# Antibody variants against a SiaC family phosphoprotein

The target was a SiaC family regulatory phosphoprotein domain-containing protein from Bacteroidota.

Target sequence: MNPIKIEGTEDTPAVCLDKTIGVFEVSGRSLPEDAAGFYAPILKWLENYAADPNPKTEFTIKLEYFNTASSKLLLDLLTRLEKISNAKILWYSYEDDEDMQEAGQEFSELVEVPFELKNF

Starting antibody Fv, with heavy and light chains each numbered sequentially: VH: QVQLQQSGPRLVRPSQTLSLTCAISGDSITAKAIRWSWIRQSPSRGLEWLGRTYYVESWRNDYAVSVKSRITVNPDTSRNQFTLQLNSVTPEDTALYYCARLTIVYLFLVVDYWGQGTLVTVSS VL: QSALTQPASVSGSPGQSITISCTGTSSEVIRMGAVSWYQQHPDKAPKVLLYDVSKRASGVSSRFSGSKSGNTASLTISGLQAEDQADYHCSSKTRTVPLVFGGGTKLTVL

Backbone model:
Amino acid sequence: MNPIKIEGTEDTPAVCLDKTIGVFEVSGRSLPEDAAGFYAPILKWLENYAADPNPKTEFTIKLEYFNTASSKLLLDLLTRLEKISNAKILWYSYEDDEDMQEAGQEFSELVEVPFELKNF
Amino acid sequence: QVQLQQSGPRLVRPSQTLSLTCAISGDSITAKAIRWSWIRQSPSRGLEWLGRTYYVESWRNDYAVSVKSRITVNPDTSRNQFTLQLNSVTPEDTALYYCARLTIVYLFLVVDYWGQGTLVTVSS
Amino acid sequence: QSALTQPASVSGSPGQSITISCTGTSSEVIRMGAVSWYQQHPDKAPKVLLYDVSKRASGVSSRFSGSKSGNTASLTISGLQAEDQADYHCSSKTRTVPLVFGGGTKLTVL
């Protein structure tokens, strides 16, 4: 299946989803004007990937900030990983960013996928 | 149906410890995406969130800055209840105290169940 | 002073519509999209009416609606009824406090 590679902007995250090399990463800032439109191809890619996943899937979230519209789409994205055997979420936050640390903790309770809360 | 039943003394002397208990029925204290909390209400400050306890791999607590040095919220899984202890009380701690079940909606909290309330008076 | 500001009181007549505002007092108030509304009758615990600005809790009449514009959320009660006479509290989140309440609004039905 074809990888997704999206360059980040000041207001949209960088995305790399590549089954062949085993990279699954979202990074930067998420403030898209159309959050549903931005995340739609990512959500579709993950549905297709879930039909024949790699033996191990480590999904990396390195977001420095995201708005409320993005948080709803991120929950949907992370929930899609529940169907994937041996999936894990790596949630990155800065040590002094209590909001992002709490967001990772809260998502870990809403999603039936193991989380690792890590520092940059 | 979830129900929160409060108990504890209604009169506390200054400098002593205020202790209240909240018994949970219809839900487990280890339920996912829940933050078991204490909220108080007074005419001068309105509704004020005090602190919470919850289980994620281990028991965790967060407390409001205004009371952080004096407050403890403890779970008791065997009795399916949680407690409030507020040390070194003054008359300014006189309030109507509620225990509450807070549920996570996306990345914020909504109070979906409240205890019946306990009016605690702090006076000599 | 609360991070959320509400009018102290509002009034209306049966059948009218009224609106109660809730305004964040600083840029540090986390996202007006996290606003919830609670109704409290005298001598009773509050109960949730709306969450996520406009979503009604189970069993809440469609007469209760919510909206936001900028840093202000609004609760609108249409077709005002005597039983709507109560205190109304908004709540939200700040960077450091997971649940903060406005000062409350007393609604009187005349």
């Amino acid at each position: 299946m074809n990888p997704i590679k999206i360059e980040g902007t000041e207001d949209t995250p960088a995305v790399c989803l590549d089954k062949t090399i085993g990279v699954f990463e979202v990074s930067g800032r998420s403030l898209p004007e159309d959050a549903a439109g931005f995340y739609a191809p990512i959500l579709k890619w993950l549905e297709n990937y879930a039909a024949d996943p790699n033996p191990k899937t480590e999904f990396t979230i390195k977001l420095e900030y995201f708005n409320t519209a993005s948080s709803k789409l991120l929950l949907d994205l992370l929930t899609r990983l529940e169907k994937i055997s041996n999936a894990k979420i790596l949630w990155y936050s800065y040590e002094d960013d209590e909001d992002m640390q709490e967001a990772g903790q809260e998502f870990s309770e809403l999603v039936e996928v193991p989380f690792e809360l890590k520092n940059f | 149906q979830v129900q929160l039943q409060q108990s504890g003394p209604r009169l506390v002397r200054p400098s002593q410890t205020l202790s209240l208990t909240c018994a949970i029925s219809g839900d487990s204290i280890t339920a996912k995406a829940i933050r078991w909390s204490w909220i108080r209400q007074s005419p001068s400050r309105g509704l004020e969130w005090l602190g919470r306890t919850y289980y994620v791999e281990s028991w965790r607590n967060d407390y409001a800055v205004s009371v952080k040095s004096r407050i403890t919220v403890n779970p008791d899984t065997s009795r399916n209840q949680f407690t409030l202890q507020l040390n070194s009380v003054t008359p300014e701690d006189t309030a109507l105290y509620y225990c509450a079940r807070l549920t996570i909606v996306y990345l914020f909290l909504v109070v979906d169940y409240w205890g019946q309330g306990t009016l605690v008076t702090v006076s000599s | 002073q609360s991070a959320l500001t509400q009018p102290a009181s509002v009034s209306g007549s049966p059948g009218q519509s009224i609106t109660i505002s809730c305004t964040g007092t600083s840029s540090e108030v986390i996202r007006m999209g996290a606003v919830s509304w609670y109704q409290q009758h005298p001598d009773k615990a509050p109960k949730v009416l709306l969450y996520d600005v406009s979503k009604r809790a189970s069993g809440v009449s469609s007469r209760f609606s919510g909206s936001k514009s900028g840093n202000t959320a609004s609760l609108t009660i249409s077709g005002l009824q005597a039983e709507d006479q109560a205190d109304y509290h908004c709540s939200s989140k700040t960077r450091t406090v997971p649940l903060v309440f406005g000062g409350g609004t007393k609604l009187t039905v005349l």

All structures and binding outcomes here were predictions, with no experimental measurements behind them.

## Light CDR1 and the heavy-chain loops

Step 1 changed light Ile30, which had no stable contact with the target, to Glu. The predicted outcome for target engagement was an improvement, and this variant became the template for further substitutions. Light Glu30 made no lasting contact either, so the contacts left the gain unexplained.

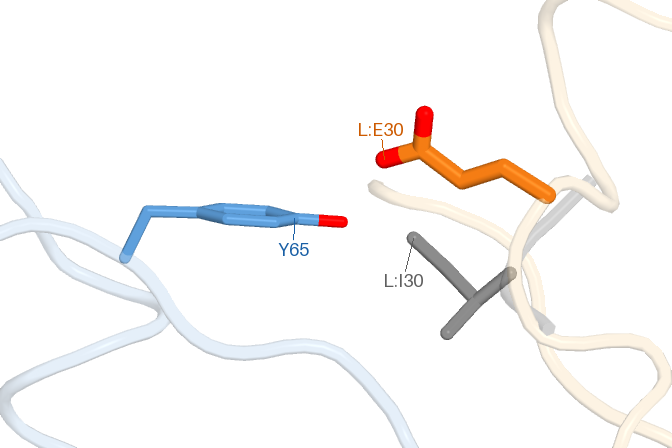
Light Ile30 (gray) to Glu (orange) near target Tyr65 (blue), with the old binder laid onto the new pose. Throughout, dashed lines are the polar contacts of just the one model drawn; a bond that most other predictions lack is treated as absent in the text.

Step 2 combined heavy Ile104 to Leu with light Gly33 to Asp. The isoleucine had rested against target Glu106 and Leu110, while the glycine had grazed target Thr68. On this prediction, the pair strengthened binding, and both were carried forward. Heavy Leu104 lay against target Glu106, and heavy Arg60 settled against target Gln105. Light Asp33 met target Thr68 and made a backbone hydrogen bond to target Lys72. An acid near that lysine plausibly helped, though neither substitution was tested alone.

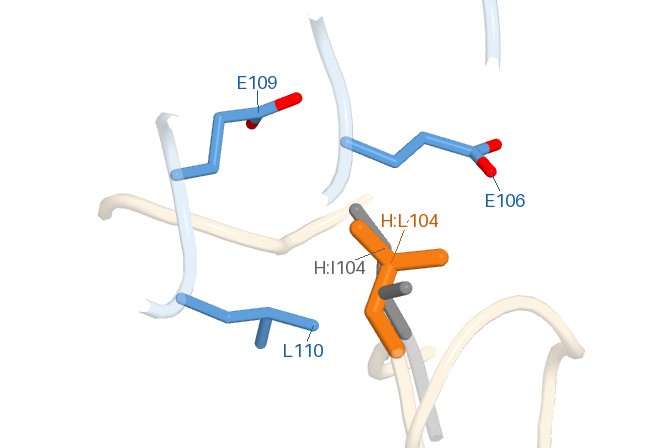
Heavy Ile104 to Leu, with target Glu106, Glu109 and Leu110.

Step 3 changed heavy Val56, which touched target Gln105 and Glu109, to Thr, and heavy Leu104, against target Glu106, to Tyr. The variant was predicted to bind less tightly than the template. The tyrosine hydrogen-bonded to target Glu106 and reached Leu110, but both the threonine and heavy Arg60 lost target Gln105, and heavy Leu107 left target Ser71. Those losses may have outweighed the added bond.

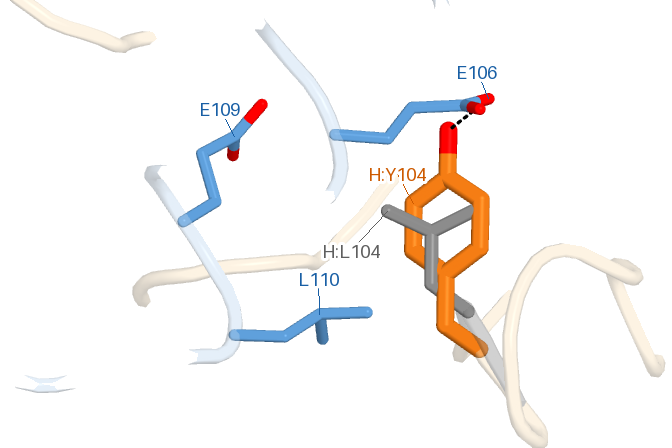
Heavy Leu104 to Tyr, with target Glu106, Glu109 and Leu110.

## Heavy CDR1, CDR3 and the target helices

Step 4 paired heavy Arg35 to Gly with light Arg95 to Ser. The former had formed a salt bridge with target Glu109, while the latter had only brushed target Asp99. Modelled binding worsened sharply. No reliable pose emerged; removing positive charge opposite an acidic surface was a plausible cause.

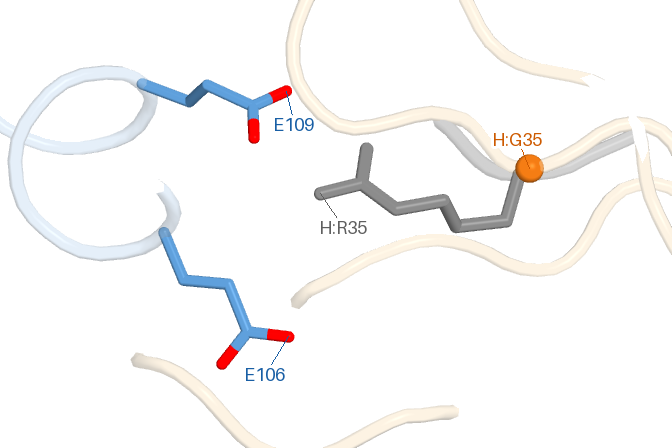
Heavy Arg35 to Gly, laid onto the template's pose, with target Glu106 and Glu109.

Step 5 changed heavy Arg35 to Trp and heavy Leu104 to Val, replacing partners of target Glu109 and Glu106, respectively. The computed outcome was a large loss. The antibody could not be placed with confidence. Tryptophan could not supply a salt bridge and valine had less reach, so either might have contributed.

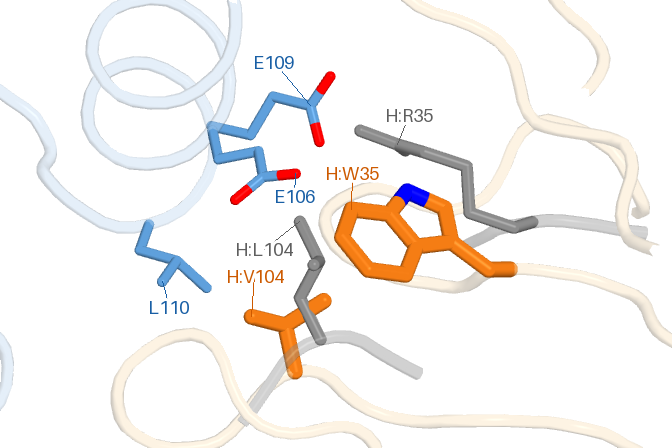
Heavy Arg35 to Trp and heavy Leu104 to Val, with target Glu106, Glu109 and Leu110.

Step 6 changed heavy Lys32 to Tyr and heavy Ala33 to Arg. The lysine had formed a salt bridge with target Glu112, and the alanine's backbone had hydrogen-bonded to target Glu109. On this prediction, binding became far weaker. With the pose uncertain, a lost charge pair and crowding of the loop remained only possible explanations.

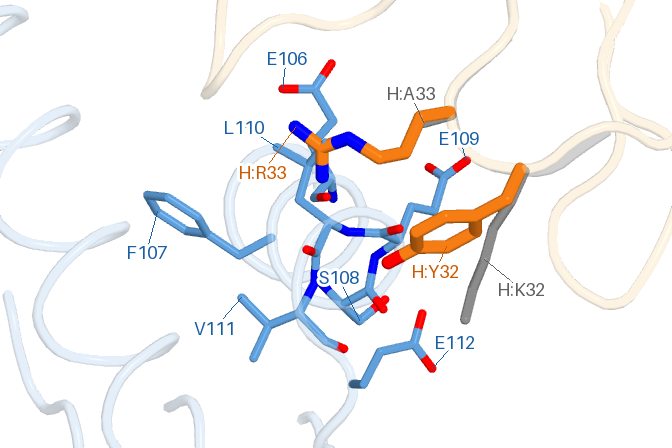
Heavy Lys32 to Tyr and heavy Ala33 to Arg, laid onto the template's pose, with target Glu106 through Glu112.

Step 7 combined heavy Ala33 to Arg, at the backbone bond to target Glu109, with heavy Leu107 to Tyr. The leucine had nestled among target Phe66, Ser71, Ala103, Glu106 and Phe107. The variant was expected to bind much less tightly than the template. It gave no dependable pose. Tyrosine may have been too large and polar for that mostly hydrophobic pocket, although the arginine could also have been responsible.

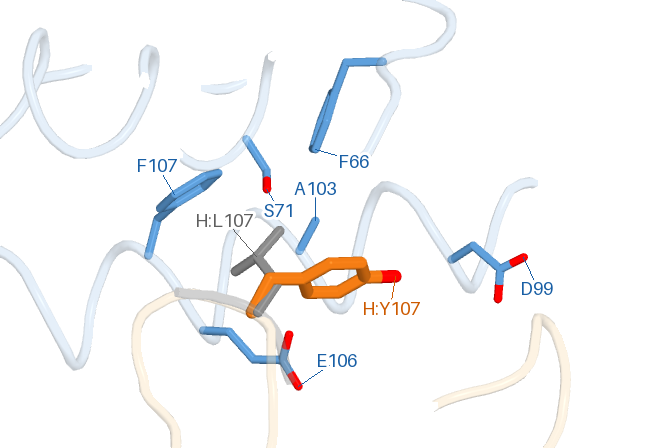
Heavy Leu107 to Tyr, laid onto the template's pose, with target Phe66, Ser71, Ala103 and Phe107.

Step 8 changed heavy Leu107, in the same pocket, to Ile, and light Asp33, the partner of target Thr68 and Lys72, to Met. Predicted binding fell steeply. Again the complex was unresolved. Isoleucine's branch close to the backbone might have fitted poorly, or the missing acid might have mattered.

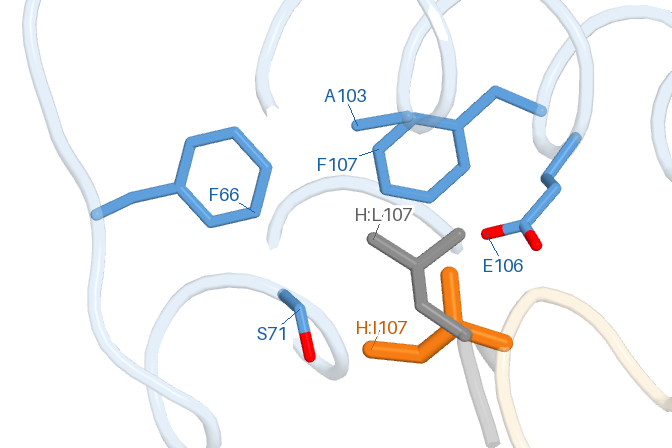
Heavy Leu107 to Ile, laid onto the template's pose, with target Phe66, Ser71, Ala103 and Phe107.

Step 9 paired heavy Leu104 to Tyr with heavy Tyr106 to Ser. The leucine had touched target Glu106, and the original tyrosine had lain across target Lys72 and Leu75. The predicted outcome was a large loss. Heavy Tyr104 again bonded to target Glu106, but the serine only skimmed the surface. Heavy Ala33 and Arg60 lost their hydrogen bonds, and heavy Leu107 left target Ala103. The deeper loss than in step 3 suggested, without isolating it, a role for the ring of heavy Tyr106.

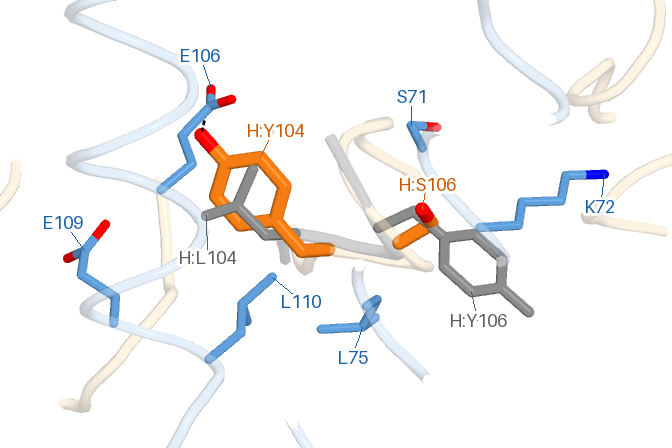
Heavy Tyr106 to Ser and heavy Leu104 to Tyr, with target Lys72, Leu75, Glu106 and Leu110.

Step 10 changed heavy Arg35, paired with target Glu109, to Leu, and heavy Tyr106, against target Lys72 and Leu75, to Phe. By this prediction, the pair weakened binding greatly. No trustworthy pose resulted. Phenylalanine preserved the ring, and every variant lacking heavy Arg35 had fared similarly, so suspicion fell on the missing salt bridge, though it was never removed alone.

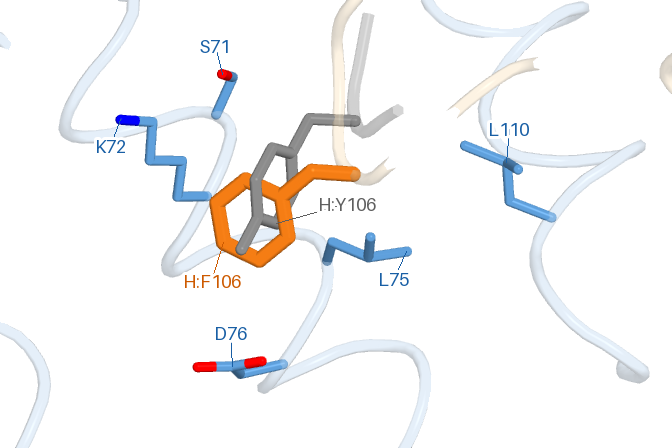
Heavy Tyr106 to Phe, laid onto the template's pose, with target Lys72, Leu75 and Asp76.

Step 11 changed heavy Lys32 to Ser and heavy Ala33 to Lys, at the contacts with target Glu112 and Glu109, respectively. The variant was computed to bind far less tightly than the template. The new lysine kept the backbone bond and leaned on target Leu110, while the serine merely grazed target Glu109. Moving the positive charge along by one residue apparently did not replace the bridge to target Glu112.

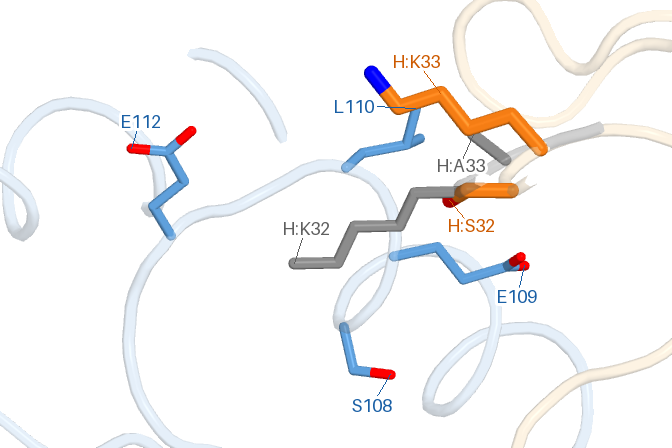
Heavy Ala33 to Lys and heavy Lys32 to Ser, with target Glu109, Leu110 and Glu112.

## Around target Gln105, Glu106 and Thr68

Step 12 changed only heavy Val56, which sat against target Gln105 and Glu109, to Lys. Modelled binding worsened greatly. The pose shifted, the lysine touched target Glu109 without forming a salt bridge, and neither it nor heavy Arg60 packed against target Gln105. Despite the nearby acid, this position seemed to favor nonpolar packing over charge.

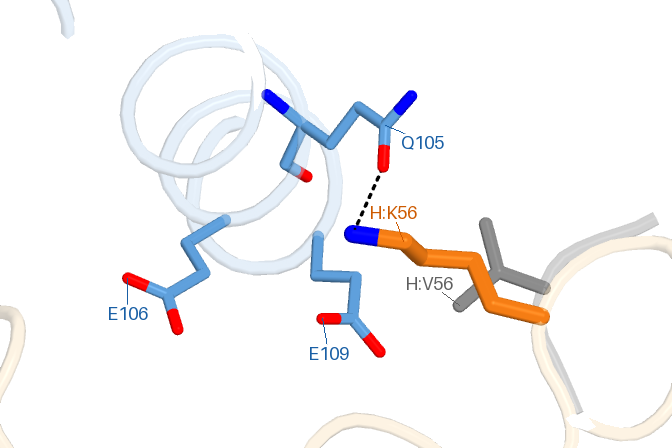
Heavy Val56 to Lys, with target Gln105, Glu106 and Glu109.

Step 13 changed heavy Leu104 to Gly, removing a side chain that rested on target Glu106. The computed outcome for engagement was a large loss. The glycine scarcely reached that glutamate, and the antibody moved. Heavy Tyr54 and Val105 gained contacts, but heavy Val56 and Arg60 lost packing against target Gln105, and heavy Tyr106 left target Lys72. Leucine's bulk, or its less flexible backbone, probably helped seat the loop.

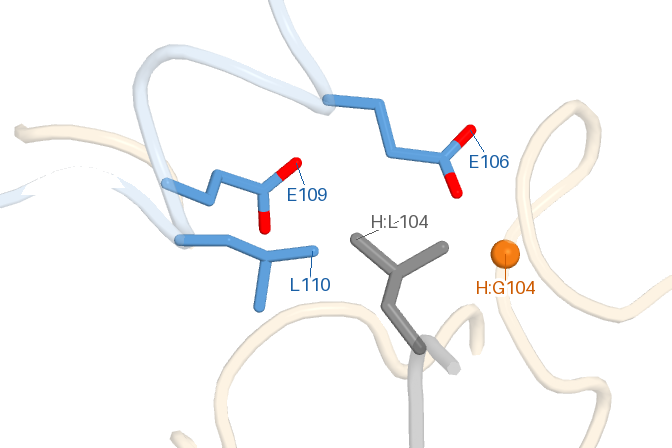
Heavy Leu104 to Gly, with target Glu106, Glu109 and Leu110.

Step 14 changed heavy Leu107, in the pocket by target Phe66 and Phe107, to His, and light Asp33, beside target Thr68 and Lys72, to Thr. On this prediction, binding became much weaker. In a shifted pose, the histidine bonded to target Glu106 and touched Phe66, Asp99 and Ala103, but lost Ser71 and Phe107. The threonine lacked the bond to target Lys72. A polar ring in the pocket and a looser light-chain contact could both have contributed.

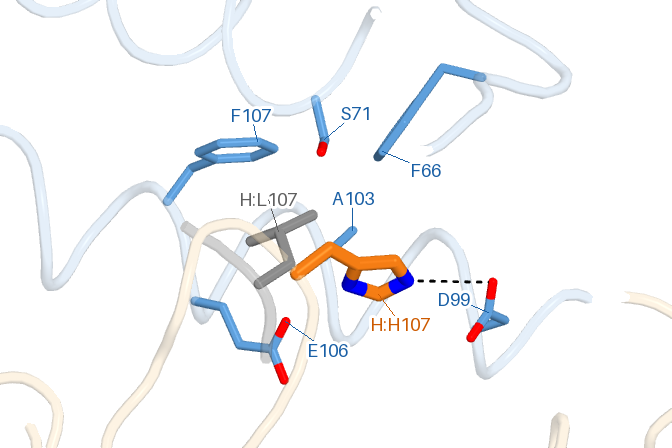
Heavy Leu107 to His, with target Phe66, Asp99, Ala103, Glu106 and Phe107.

Step 15 combined heavy Val56 to Phe with light Arg31 to Asp. The valine had touched target Gln105 and Glu109, while the arginine had no regular partner. The variant was predicted to bind more tightly than the template and replaced it. The phenylalanine kept both contacts, and the aspartate hydrogen-bonded to target Thr68. Heavy Tyr54 gained a bond to target Gln105, while heavy Arg60 lost its packing there. A broader nonpolar face, the new bonds, or both could have explained the gain.

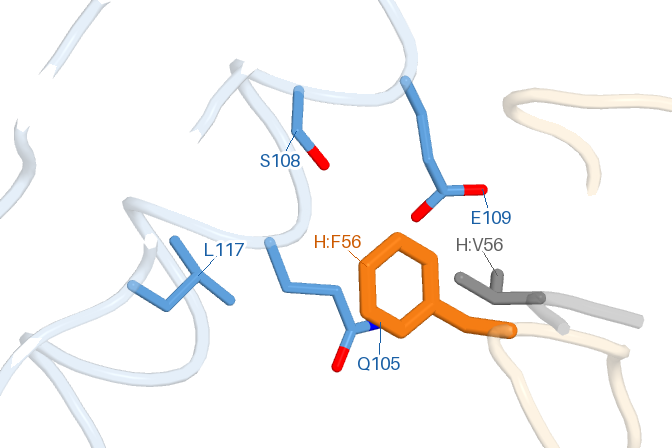
Heavy Val56 to Phe, with target Gln105, Ser108, Glu109 and Leu117.

Step 16 changed heavy Leu104, which in this template touched target Glu106 and Leu110, to Asn. Predicted binding deteriorated sharply. The asparagine kept both contacts and bonded to the backbone of target Glu106. Some packing appeared elsewhere, but heavy Ala33 lost its backbone bond, heavy Tyr106 left target Lys72, and heavy Leu107 left target Phe66. A polar residue of similar size seemed to disturb its neighbors' fit.

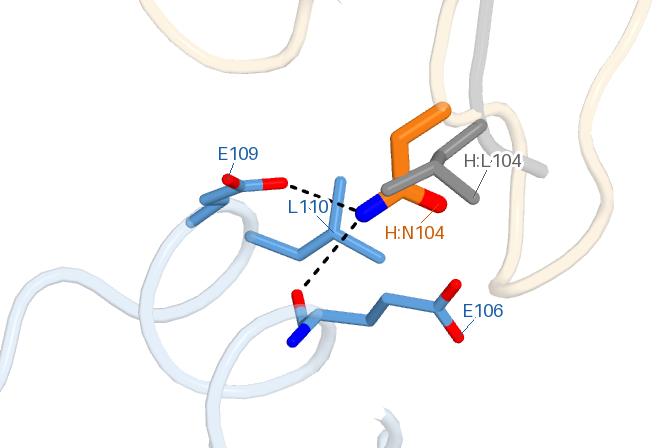
Heavy Leu104 to Asn, with target Glu106, Glu109 and Leu110.

Step 17 changed heavy Ala33, bonded to target Glu109, to Arg, and light Asp33, against target Thr68 and Lys72, back to Gly. The predicted outcome was a loss. The arginine kept the backbone bond and added a bond to the backbone of target Leu110, but the glycine made only glancing contact, the pose shifted, and heavy Arg60 lost its bond to target Gln105. Either added bulk or the missing aspartate might have displaced the antibody.

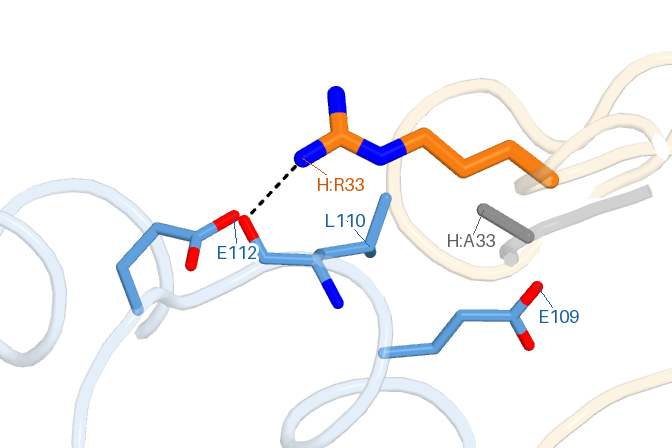
Heavy Ala33 to Arg, with target Glu109, Leu110 and Glu112.

## The whole interface

The best design came from step 15 and was predicted to bind far better than the start. It carried heavy Val56 to Phe and Ile104 to Leu, with light Ile30 to Glu, Arg31 to Asp and Gly33 to Asp.

Its sequence: VH: QVQLQQSGPRLVRPSQTLSLTCAISGDSITAKAIRWSWIRQSPSRGLEWLGRTYYFESWRNDYAVSVKSRITVNPDTSRNQFTLQLNSVTPEDTALYYCARLTLVYLFLVVDYWGQGTLVTVSS VL: QSALTQPASVSGSPGQSITISCTGTSSEVEDMDAVSWYQQHPDKAPKVLLYDVSKRASGVSSRFSGSKSGNTASLTISGLQAEDQADYHCSSKTRTVPLVFGGGTKLTVL

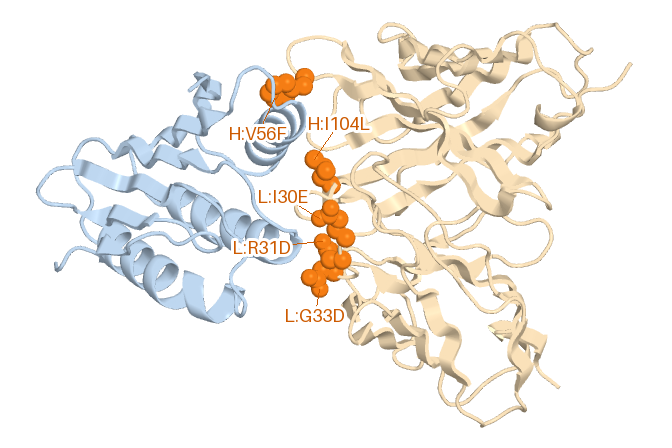
The final complex, with the target pale blue, the binder pale orange and side chains differing from the start as orange spheres.

In this confidently modelled interface, the predictions favored a hydrophobic heavy CDR3: Leu107 in the pocket by target Phe66 and Phe107, Leu104 against target Glu106 and Leu110, and the ring of Tyr106 across target Lys72 and Leu75. Around it, heavy Arg35 and Arg52 supplied positive partners for target Glu109 and Glu102, and the small heavy Ala33 bonded to target Glu109 through its backbone. Nonpolar heavy Phe56 covered target Gln105 and Glu109, while heavy Tyr54 and Arg60 hydrogen-bonded to that glutamine.

On the light chain, the predictions favored acids. Light Glu30 now bonded to target Tyr65, light Asp31 bonded to target Thr68, and light Asp33 and Asp52 engaged target Lys72.

Single substitutions argued most clearly against lysine at heavy position 56 and glycine or asparagine at heavy position 104. Paired substitutions also disfavored replacing heavy Arg35, Tyr106 or Leu107, enlarging heavy Ala33, or removing light Asp33. The same held for replacing heavy Lys32, although its salt bridge was absent from the final model. Overall, the predictions favored extra hydrogen bonds when the hydrophobic core and its surrounding partners stayed in place.